A binder to ribosome-binding factor A, here from a Chloroflexota bacterium, faces a chemically mixed surface of helices, loops and a strand, where charged side chains lie among hydrophobic ones. It must cover nonpolar patches while finding partners for the polar groups it shields from water.

The target sequence is MSERRRQRVAEEIQRRASQFIREELKDPRLGFLTITGVDINSDLTHAILHVSVMGTEEEQRETMRTLQRAKGLIKRDIGDWLQIRTVPDIAFRHDTSIERGTRILQIMNTLEQEDGANAGT

The starting binder is a nanobody with the sequence QVKLEESGGGSVQTGGSLRLTCAASGRTSSIDAMGWFRQAPGKEREFVSGIRWSSGSTGYADSVKGRFTISRDNAKNTVDLQMNSLKPEDTAIYYCAALEVLYSPYRRVGLAYWGQGTQVTVSS

The two are predicted to dock like this:
């Protein structure tokens, strides 16, 4: 199946997962997170959601653990809302790697420092 | 959905200038911030500059401060990056990024959107 279809499914998963997390996960240990991208395999059976998390290392760990516990609910919600033949298994990867999450965290931190009126040098 | 399209990339000699433009389309009213990232061969994608949509506040990576200027046009839903005094180490694929923040009584959740990138090459 085409790269375009994989990309569309990834975008839909990203949006639906974000909406579910915003509206349905009420655990107070879940901090401010950003879904920075979704990788899906060629047969659409596995999706990895890359997540950046603001906060201390402890807050980041608590958020990732909460997401891992909720992944079954998130998969079910995606299946209920999407019209795809097979709903991919959902995994969350904490984007502490060099590629995506650190960069997203940097843009968020930089903008908040500027807005905070003490973002000077 | 939000779609981002970069333009303005190209080749220039050291000391030259380029202006990148990112046009946003789709559900653009939900964008909270936009910015630029870049990725050189063999390196990770790094933050270059960002701008908050509501306040107009800007931020820059240390490596580009004083040389690059980010600006926005709310009517056109575009963000520009004016790049002056370019150096060979500025050579990279430049990606536009947009951040949407979803709010509820309980939390904030961010979504990042990415353009396909535009090549900037600075020769010595």
């Amino acid at each position: 199946m085409s790269e375009r279809r994989r990309q569309r499914v990834a975008e839909e998963i990203q949006r639906r997962a974000s909406q579910f997390i915003r509206e349905e996960l009420k655990d107070p240990r879940l901090g401010f997170l950003t879904i920075t991208g979704v990788d899906i395999n060629s047969d659409l059976t596995h999706a990895i959601l890359h997540v950046s998390v603001m906060g201390t290392e402890e807050e980041q760990r608590e958020t990732m653990r909460t997401l891992q516990r909720a992944k079954g609910l998130i998969k079910r919600d995606i299946g209920d809302w999407l019209q795809i033949r097979t709903v991919p298994d959902i995994a969350f990867r904490h984007d502490t790697s060099i590629e995506r999450g650190t960069r997203i965290l940097q843009i968020m931190n930089t903008l908040e420092q500027e807005d905070g009126a003490n973002a000077g040098t | 959905q939000v779609k981002l399209e970069e333009s303005g990339g190209g080749s220039v000699q050291t000391g030259g200038s380029l202006r990148l433009t990112c046009a946003a389309s789709g559900r653009t009213s939900s964008i909270d911030a936009m910015g630029w990232f870049r990725q050189a061969p063999g390196k990770e994608r790094e933050f270059v500059s960002g701008i908050r949509w509501s306040s107009g506040s800007t931020g820059y990576a240390d490596s580009v401060k004083g040389r690059f200027t980010i600006s926005r046009d709310n009517a056109k839903n575009t963000v520009d990056l004016q790049m002056n005094s370019l150096k060979p180490e500025d050579t990279a694929i430049y990606y536009c990024a947009a951040l949407e923040v979803l709010y509820s009584p309980y939390r904030r959740v961010g979504l990042a959107y990415w353009g396909q990138g535009t090549q900037v090459t600075v020769s010595s």

Both chains are numbered sequentially, with no antibody numbering scheme. All structures here are computed, and each verdict rests on a predicted interface score, not a measured affinity. Every variant is compared with its parent, the best design so far.

The first variant changes Arg108 to Tyr in CDR3, and predicted affinity decreases sharply. The arginine packs against target Phe32, whereas the tyrosine variant cannot be placed confidently on the target. A rigid ring may fit this spot less readily than a flexible chain.

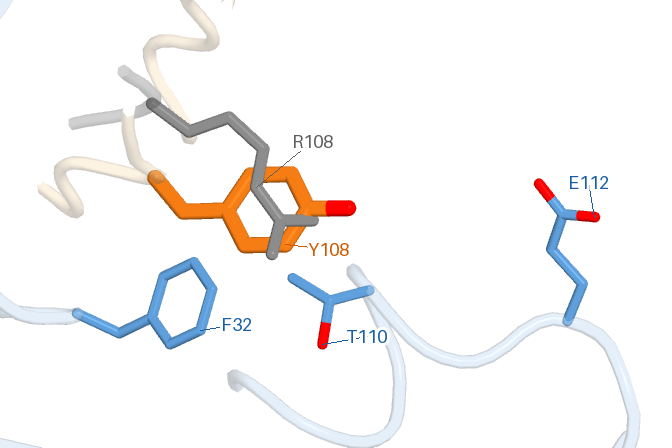
Arg108 to Tyr near target Phe32, Thr110 and Glu112, with the old side chain gray, the new one orange and target residues blue. Dashes in these pictures mark polar contacts in a single prediction; the discussion ignores those that don't recur across predictions.

Leu102 to Val, also in CDR3, is inferior by the score. Leucine lies against target Ser18, Gln19 and Arg22, while valine reaches only Arg22. Binder Glu100 also loses its salt bridge to target Arg15, so the shorter, branched side chain may disturb the surrounding loop.

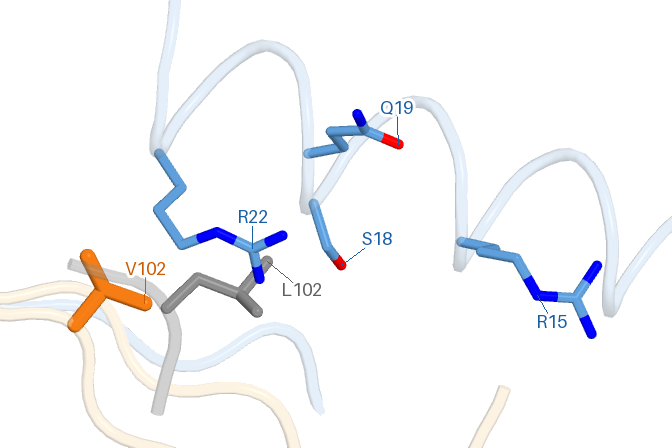
Leu102 to Val, with target Arg15, Ser18, Gln19 and Arg22.

With Asp32 to Asn in CDR1, predicted affinity increases. Aspartate has no steady partner, but asparagine packs against target Asn109 and hydrogen bonds to it. A neutral amide can donate as well as accept hydrogen bonds and is cheaper to bury, which may explain the gain. The pose also shifts, moving framework Phe37 from target Arg103, Ile104 and Ile107 to Gly101 and Leu105. This variant becomes the parent.

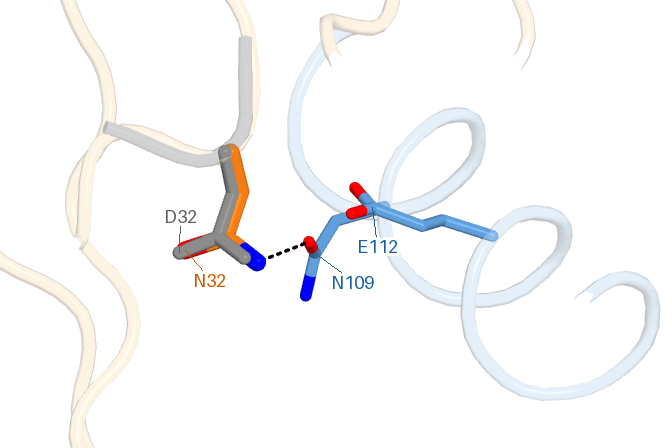
Asp32 to Asn near target Asn109 and Glu112, with the old binder laid onto the new pose.

Changing Arg107 to Glu in CDR3 has a strongly negative predicted effect. Arginine rests on target Ile21, Arg22 and Leu30 and hydrogen bonds to the backbone of Leu25, Asp27 and Leu30. Glutamate cannot donate hydrogen bonds to backbone carbonyls, a likely reason that no reliable pose emerges.

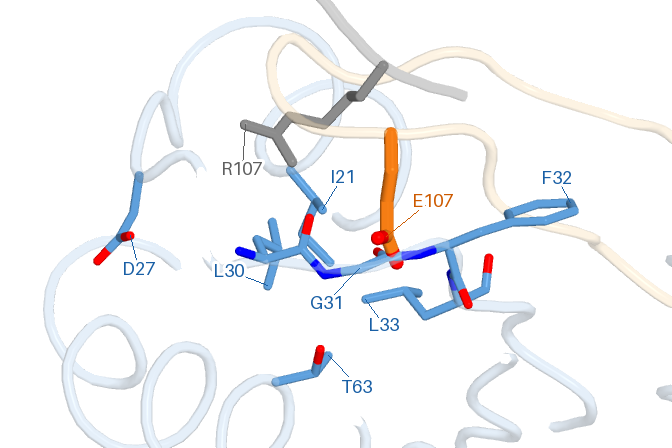
Arg107 to Glu, laid onto the parent's pose near target Ile21, Asp27 and Leu30.

Leu111 to Phe in CDR3 is far inferior by the score. Leucine sits against target Gln14, Ser18 and Ile35, where a helix meets the strand. With phenylalanine the binder's placement becomes uncertain, suggesting too little room for a ring.

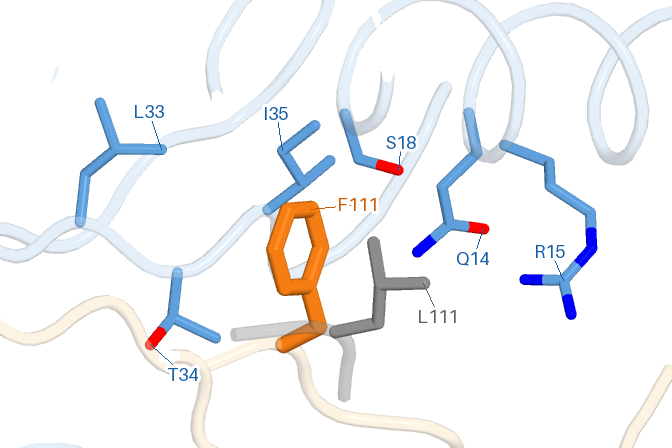
Leu111 to Phe, laid onto the parent's pose near target Gln14, Ser18 and Ile35.

Predicted affinity decreases for the neighboring mutation, Ala112 to Trp. Tryptophan keeps alanine's backbone hydrogen bonding with target Ile35, adds a backbone bond to Gln14 and packs on Thr36. However, binder Phe37 and Leu99 lose target Leu105, and binder Ser54 loses its bond to target Glu112. The large ring may gain local contact at the expense of the wider fit.

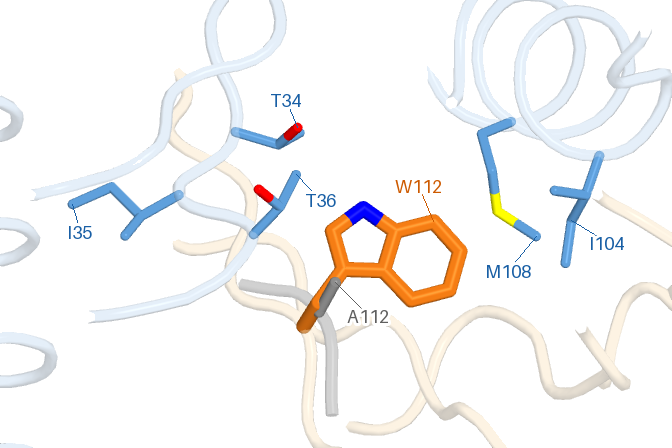
Ala112 to Trp, with target Thr34, Ile35, Thr36, Ile104 and Met108.

For Tyr103 to Asp in CDR3, the predicted effect is negative. Tyrosine packs against target Gln113, while aspartate only grazes Arg22. Binder Val101 also leaves target Phe32, and binder Leu111 leaves Ile35. The short acid probably lacks the reach this position uses.

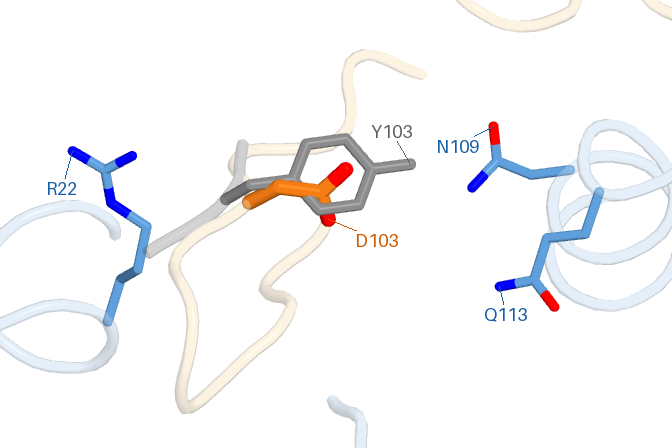
Tyr103 to Asp, with target Arg22, Asn109 and Gln113.

Arg107 to Asp brings a steep decrease in predicted affinity. As with glutamate, no trustworthy pose remains. Aspartate offers neither arginine's long nonpolar stem nor its hydrogen bond donors, and the target's backbone carbonyls would be expected to repel it.

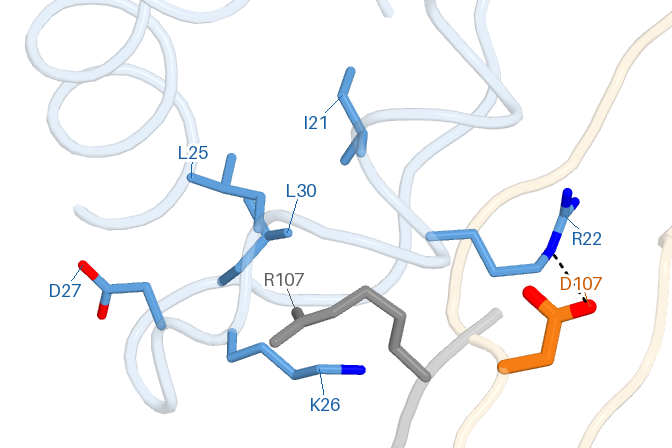
Arg107 to Asp, with target Ile21, Arg22, Leu25, Asp27 and Leu30.

Arg108 to Ile is inferior by the score. Isoleucine still packs on target Phe32, but binder Val101 loses that ring, and binder Leu111 loses target Ser18 and Ile35. Taken with the tyrosine result, this suggests that hydrophobic contact alone cannot replace arginine's flexibility or charge.

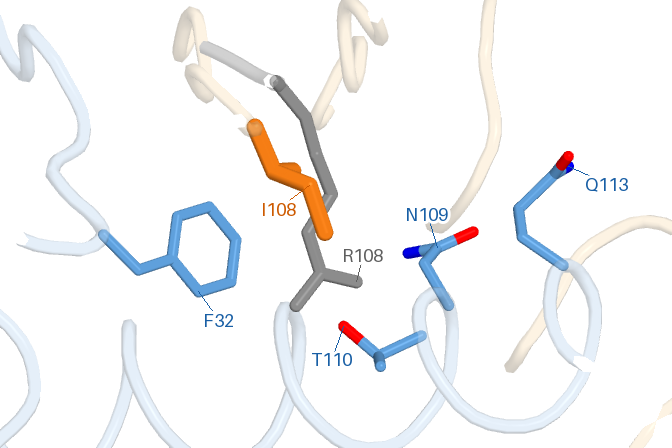
Arg108 to Ile, with target Phe32, Asn109, Thr110 and Gln113.

Combining Tyr103 to Arg, Tyr106 to Ile and Ala112 to Leu in CDR3 increases predicted affinity. Arg103 hydrogen bonds to target Gln113, where tyrosine only packed. Ile106 meets target Lys26, where tyrosine had no lasting contact. Leu112 keeps the backbone pairing with target Ile35 and adds Gln14 and Thr36 contacts, as tryptophan did, but with less bulk. No mutation can be credited alone, and all three pass into the new parent.

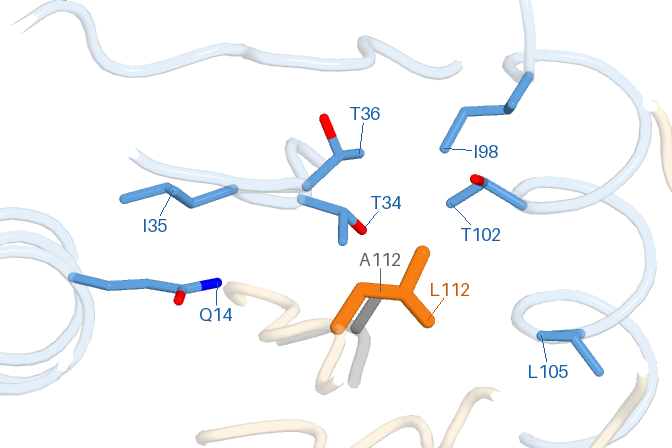
Ala112 to Leu, with target Gln14, Thr34, Ile35 and Thr36.

Together, Gly50 to Leu, Leu102 to Arg and Gly110 to Glu have a strongly negative predicted effect. In the parent, Gly50 in CDR2 brushes target Leu105 and Met108, Leu102 packs on Ser18 and Arg22, and Gly110 in CDR3 pairs its backbone with Leu33 and Ile35. The variant has no dependable pose. Replacing either glycine could crowd the interface, but this variant cannot separate the causes.

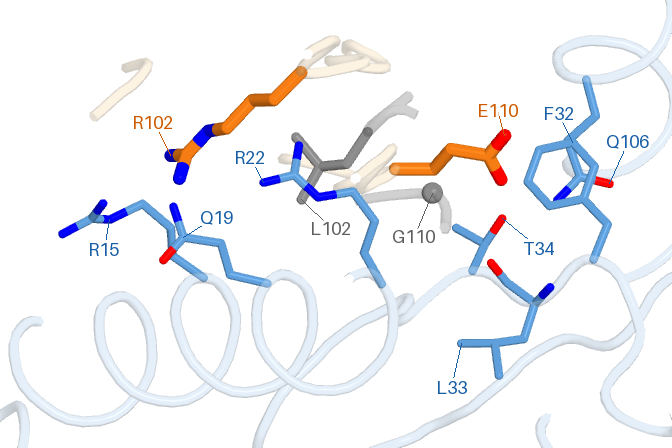
Gly110 to Glu and Leu102 to Arg, laid onto the parent's pose near target Arg22, Leu33 and Thr34.

Gly110 to Thr alone is far inferior by the score. Threonine preserves the backbone pairing and adds hydrogen bonds to target Leu33, Thr34 and Gln106, while binder Val101 loses target Phe32. These contacts do not explain so large a drop. Perhaps the loop needs glycine's small size or backbone freedom.

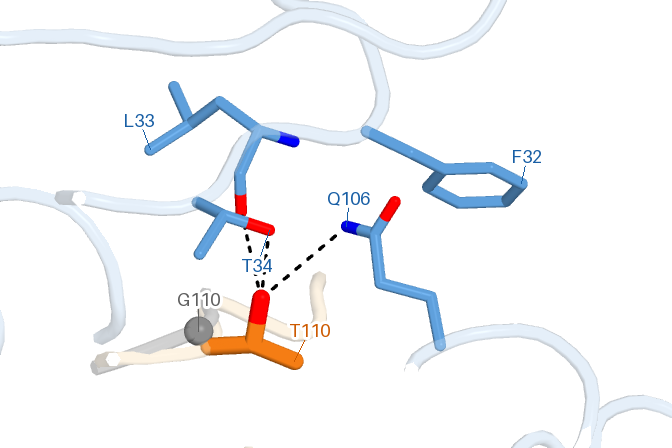
Gly110 to Thr, with target Phe32, Leu33, Thr34 and Gln106.

Predicted affinity decreases greatly with Ser104 to Ile in CDR3. Both residues pack on target Arg22, but only serine hydrogen bonds to its backbone. Binder Ile106 also loses target Lys26, and binder Arg107 loses its bond to Leu30. The small hydroxyl appears to hold this stretch of loop in place.

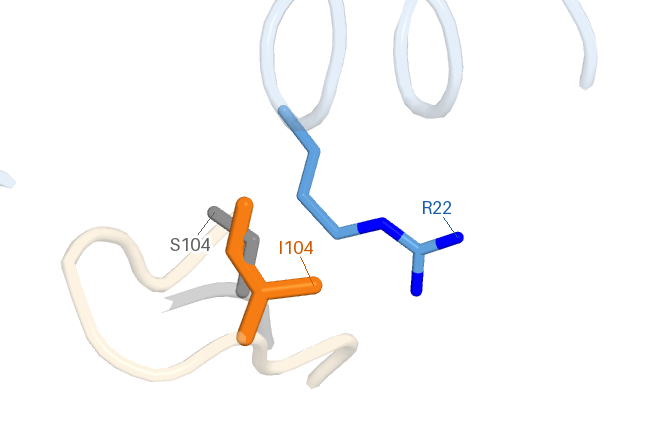
Ser104 to Ile, with target Arg22.

The combination of Arg52 to Asn, Gly59 to Val and Gly110 to Tyr is far inferior by the score. Arg52 in CDR2 hydrogen bonds to the backbone of target Met108 and forms a salt bridge with Asp115, whereas asparagine merely touches Leu111. Val59 packs on target Ile107, where glycine skimmed Met108. Tyr110 keeps the strand pairing and adds packing on target Thr34 and Glu112. The loss of either arginine's polar bonds or Gly110 could be responsible.

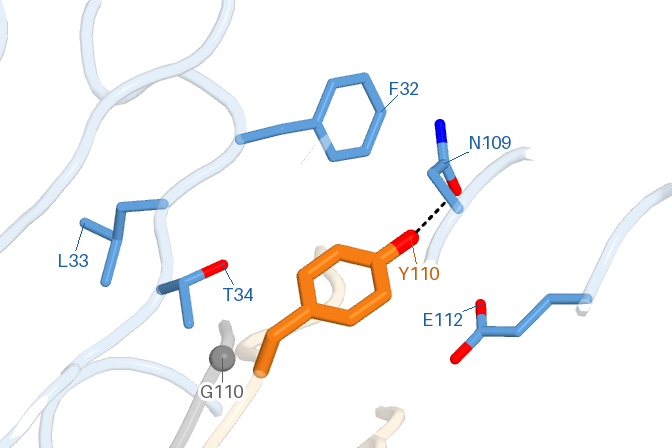
Gly110 to Tyr, with target Phe32, Leu33, Thr34, Asn109 and Glu112.

Leu102 to Arg on its own leaves predicted affinity essentially unchanged, and the parent stays. Arginine gives up leucine's contact with target Ser18 but still packs on Arg22, despite their like charges. Its long stem may stand in for leucine better than valine does. This points to the glycine replacements as likelier causes of the loss in the variant that also carried Leu50 and Glu110.

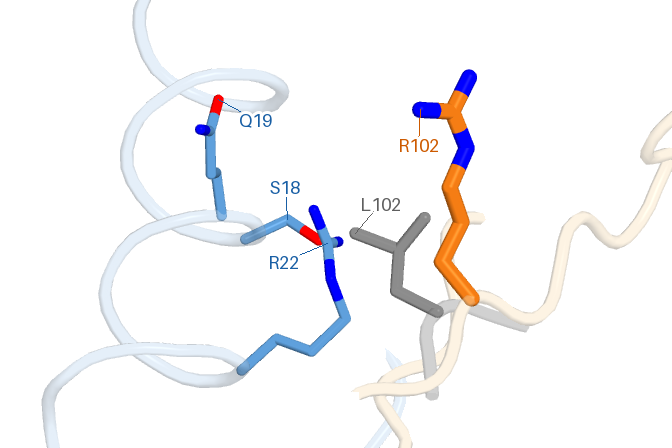
Leu102 to Arg, with target Ser18, Gln19 and Arg22.

For Leu111 to Val, the predicted effect is positive. Leucine in this parent packs on target Ser18, while valine packs on Gln14, and binder Leu102 also leaves Ser18. The contacts alone do not account for the gain, but the contrast with phenylalanine suggests that a compact side chain suits this spot. The mutation is kept.

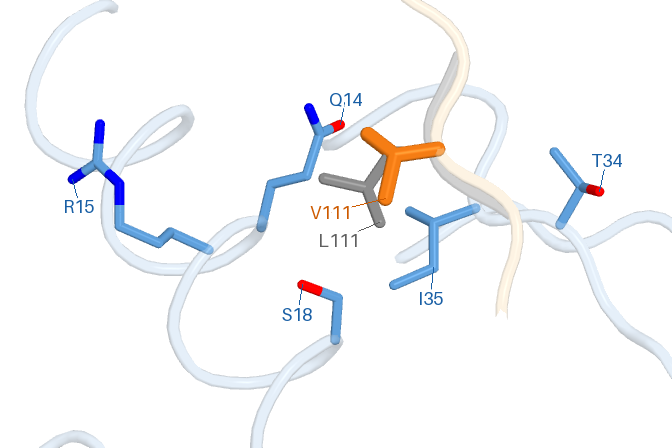
Leu111 to Val, with target Gln14, Arg15, Ser18, Thr34 and Ile35.

This last variant is the best overall, far superior to the start by the score and with a confidently predicted interface. It carries Asp32 to Asn, Tyr103 to Arg, Tyr106 to Ile, Leu111 to Val and Ala112 to Leu.

Its sequence is QVKLEESGGGSVQTGGSLRLTCAASGRTSSINAMGWFRQAPGKEREFVSGIRWSSGSTGYADSVKGRFTISRDNAKNTVDLQMNSLKPEDTAIYYCAALEVLRSPIRRVGVLYWGQGTQVTVSS

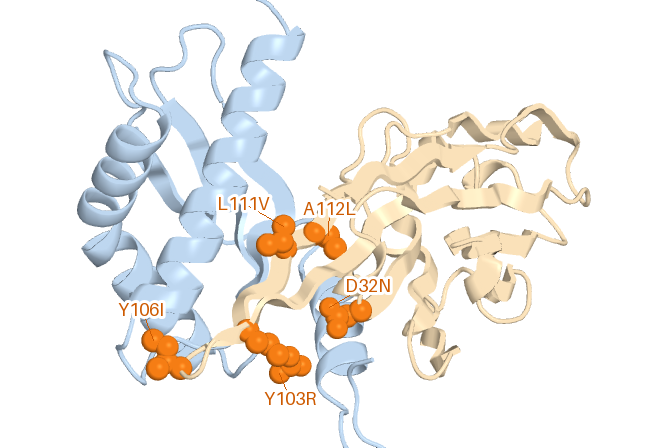
The whole final complex, with the target pale blue, the binder pale orange and side chains that differ from the start as orange spheres.

For this target, the predictions favor a CDR3 that satisfies exposed backbone. Binder Arg107 bonds to the target loop from Leu25 to Leu30, Ser104 to Arg22, and Gly110 and Leu112 to the strand at Leu33 and Ile35. Around these anchors, they favor arginine at binder position 108, a compact aliphatic residue at 111 and leucine or arginine at 102. Arg103, Ile106 and Leu112 are supported only as a group. Outside CDR3, the neutral amide of Asn32 suits target Asn109, while Arg52 and framework Phe37 and Phe47 engage the target's C-terminal region, though these three are not tested individually.

The predictions disfavor acids at binder positions 103 and 107, aromatic rings at 108, 111 and 112, isoleucine at 104 or 108, valine at 102, and every replacement tried for Gly110, even those that add contacts.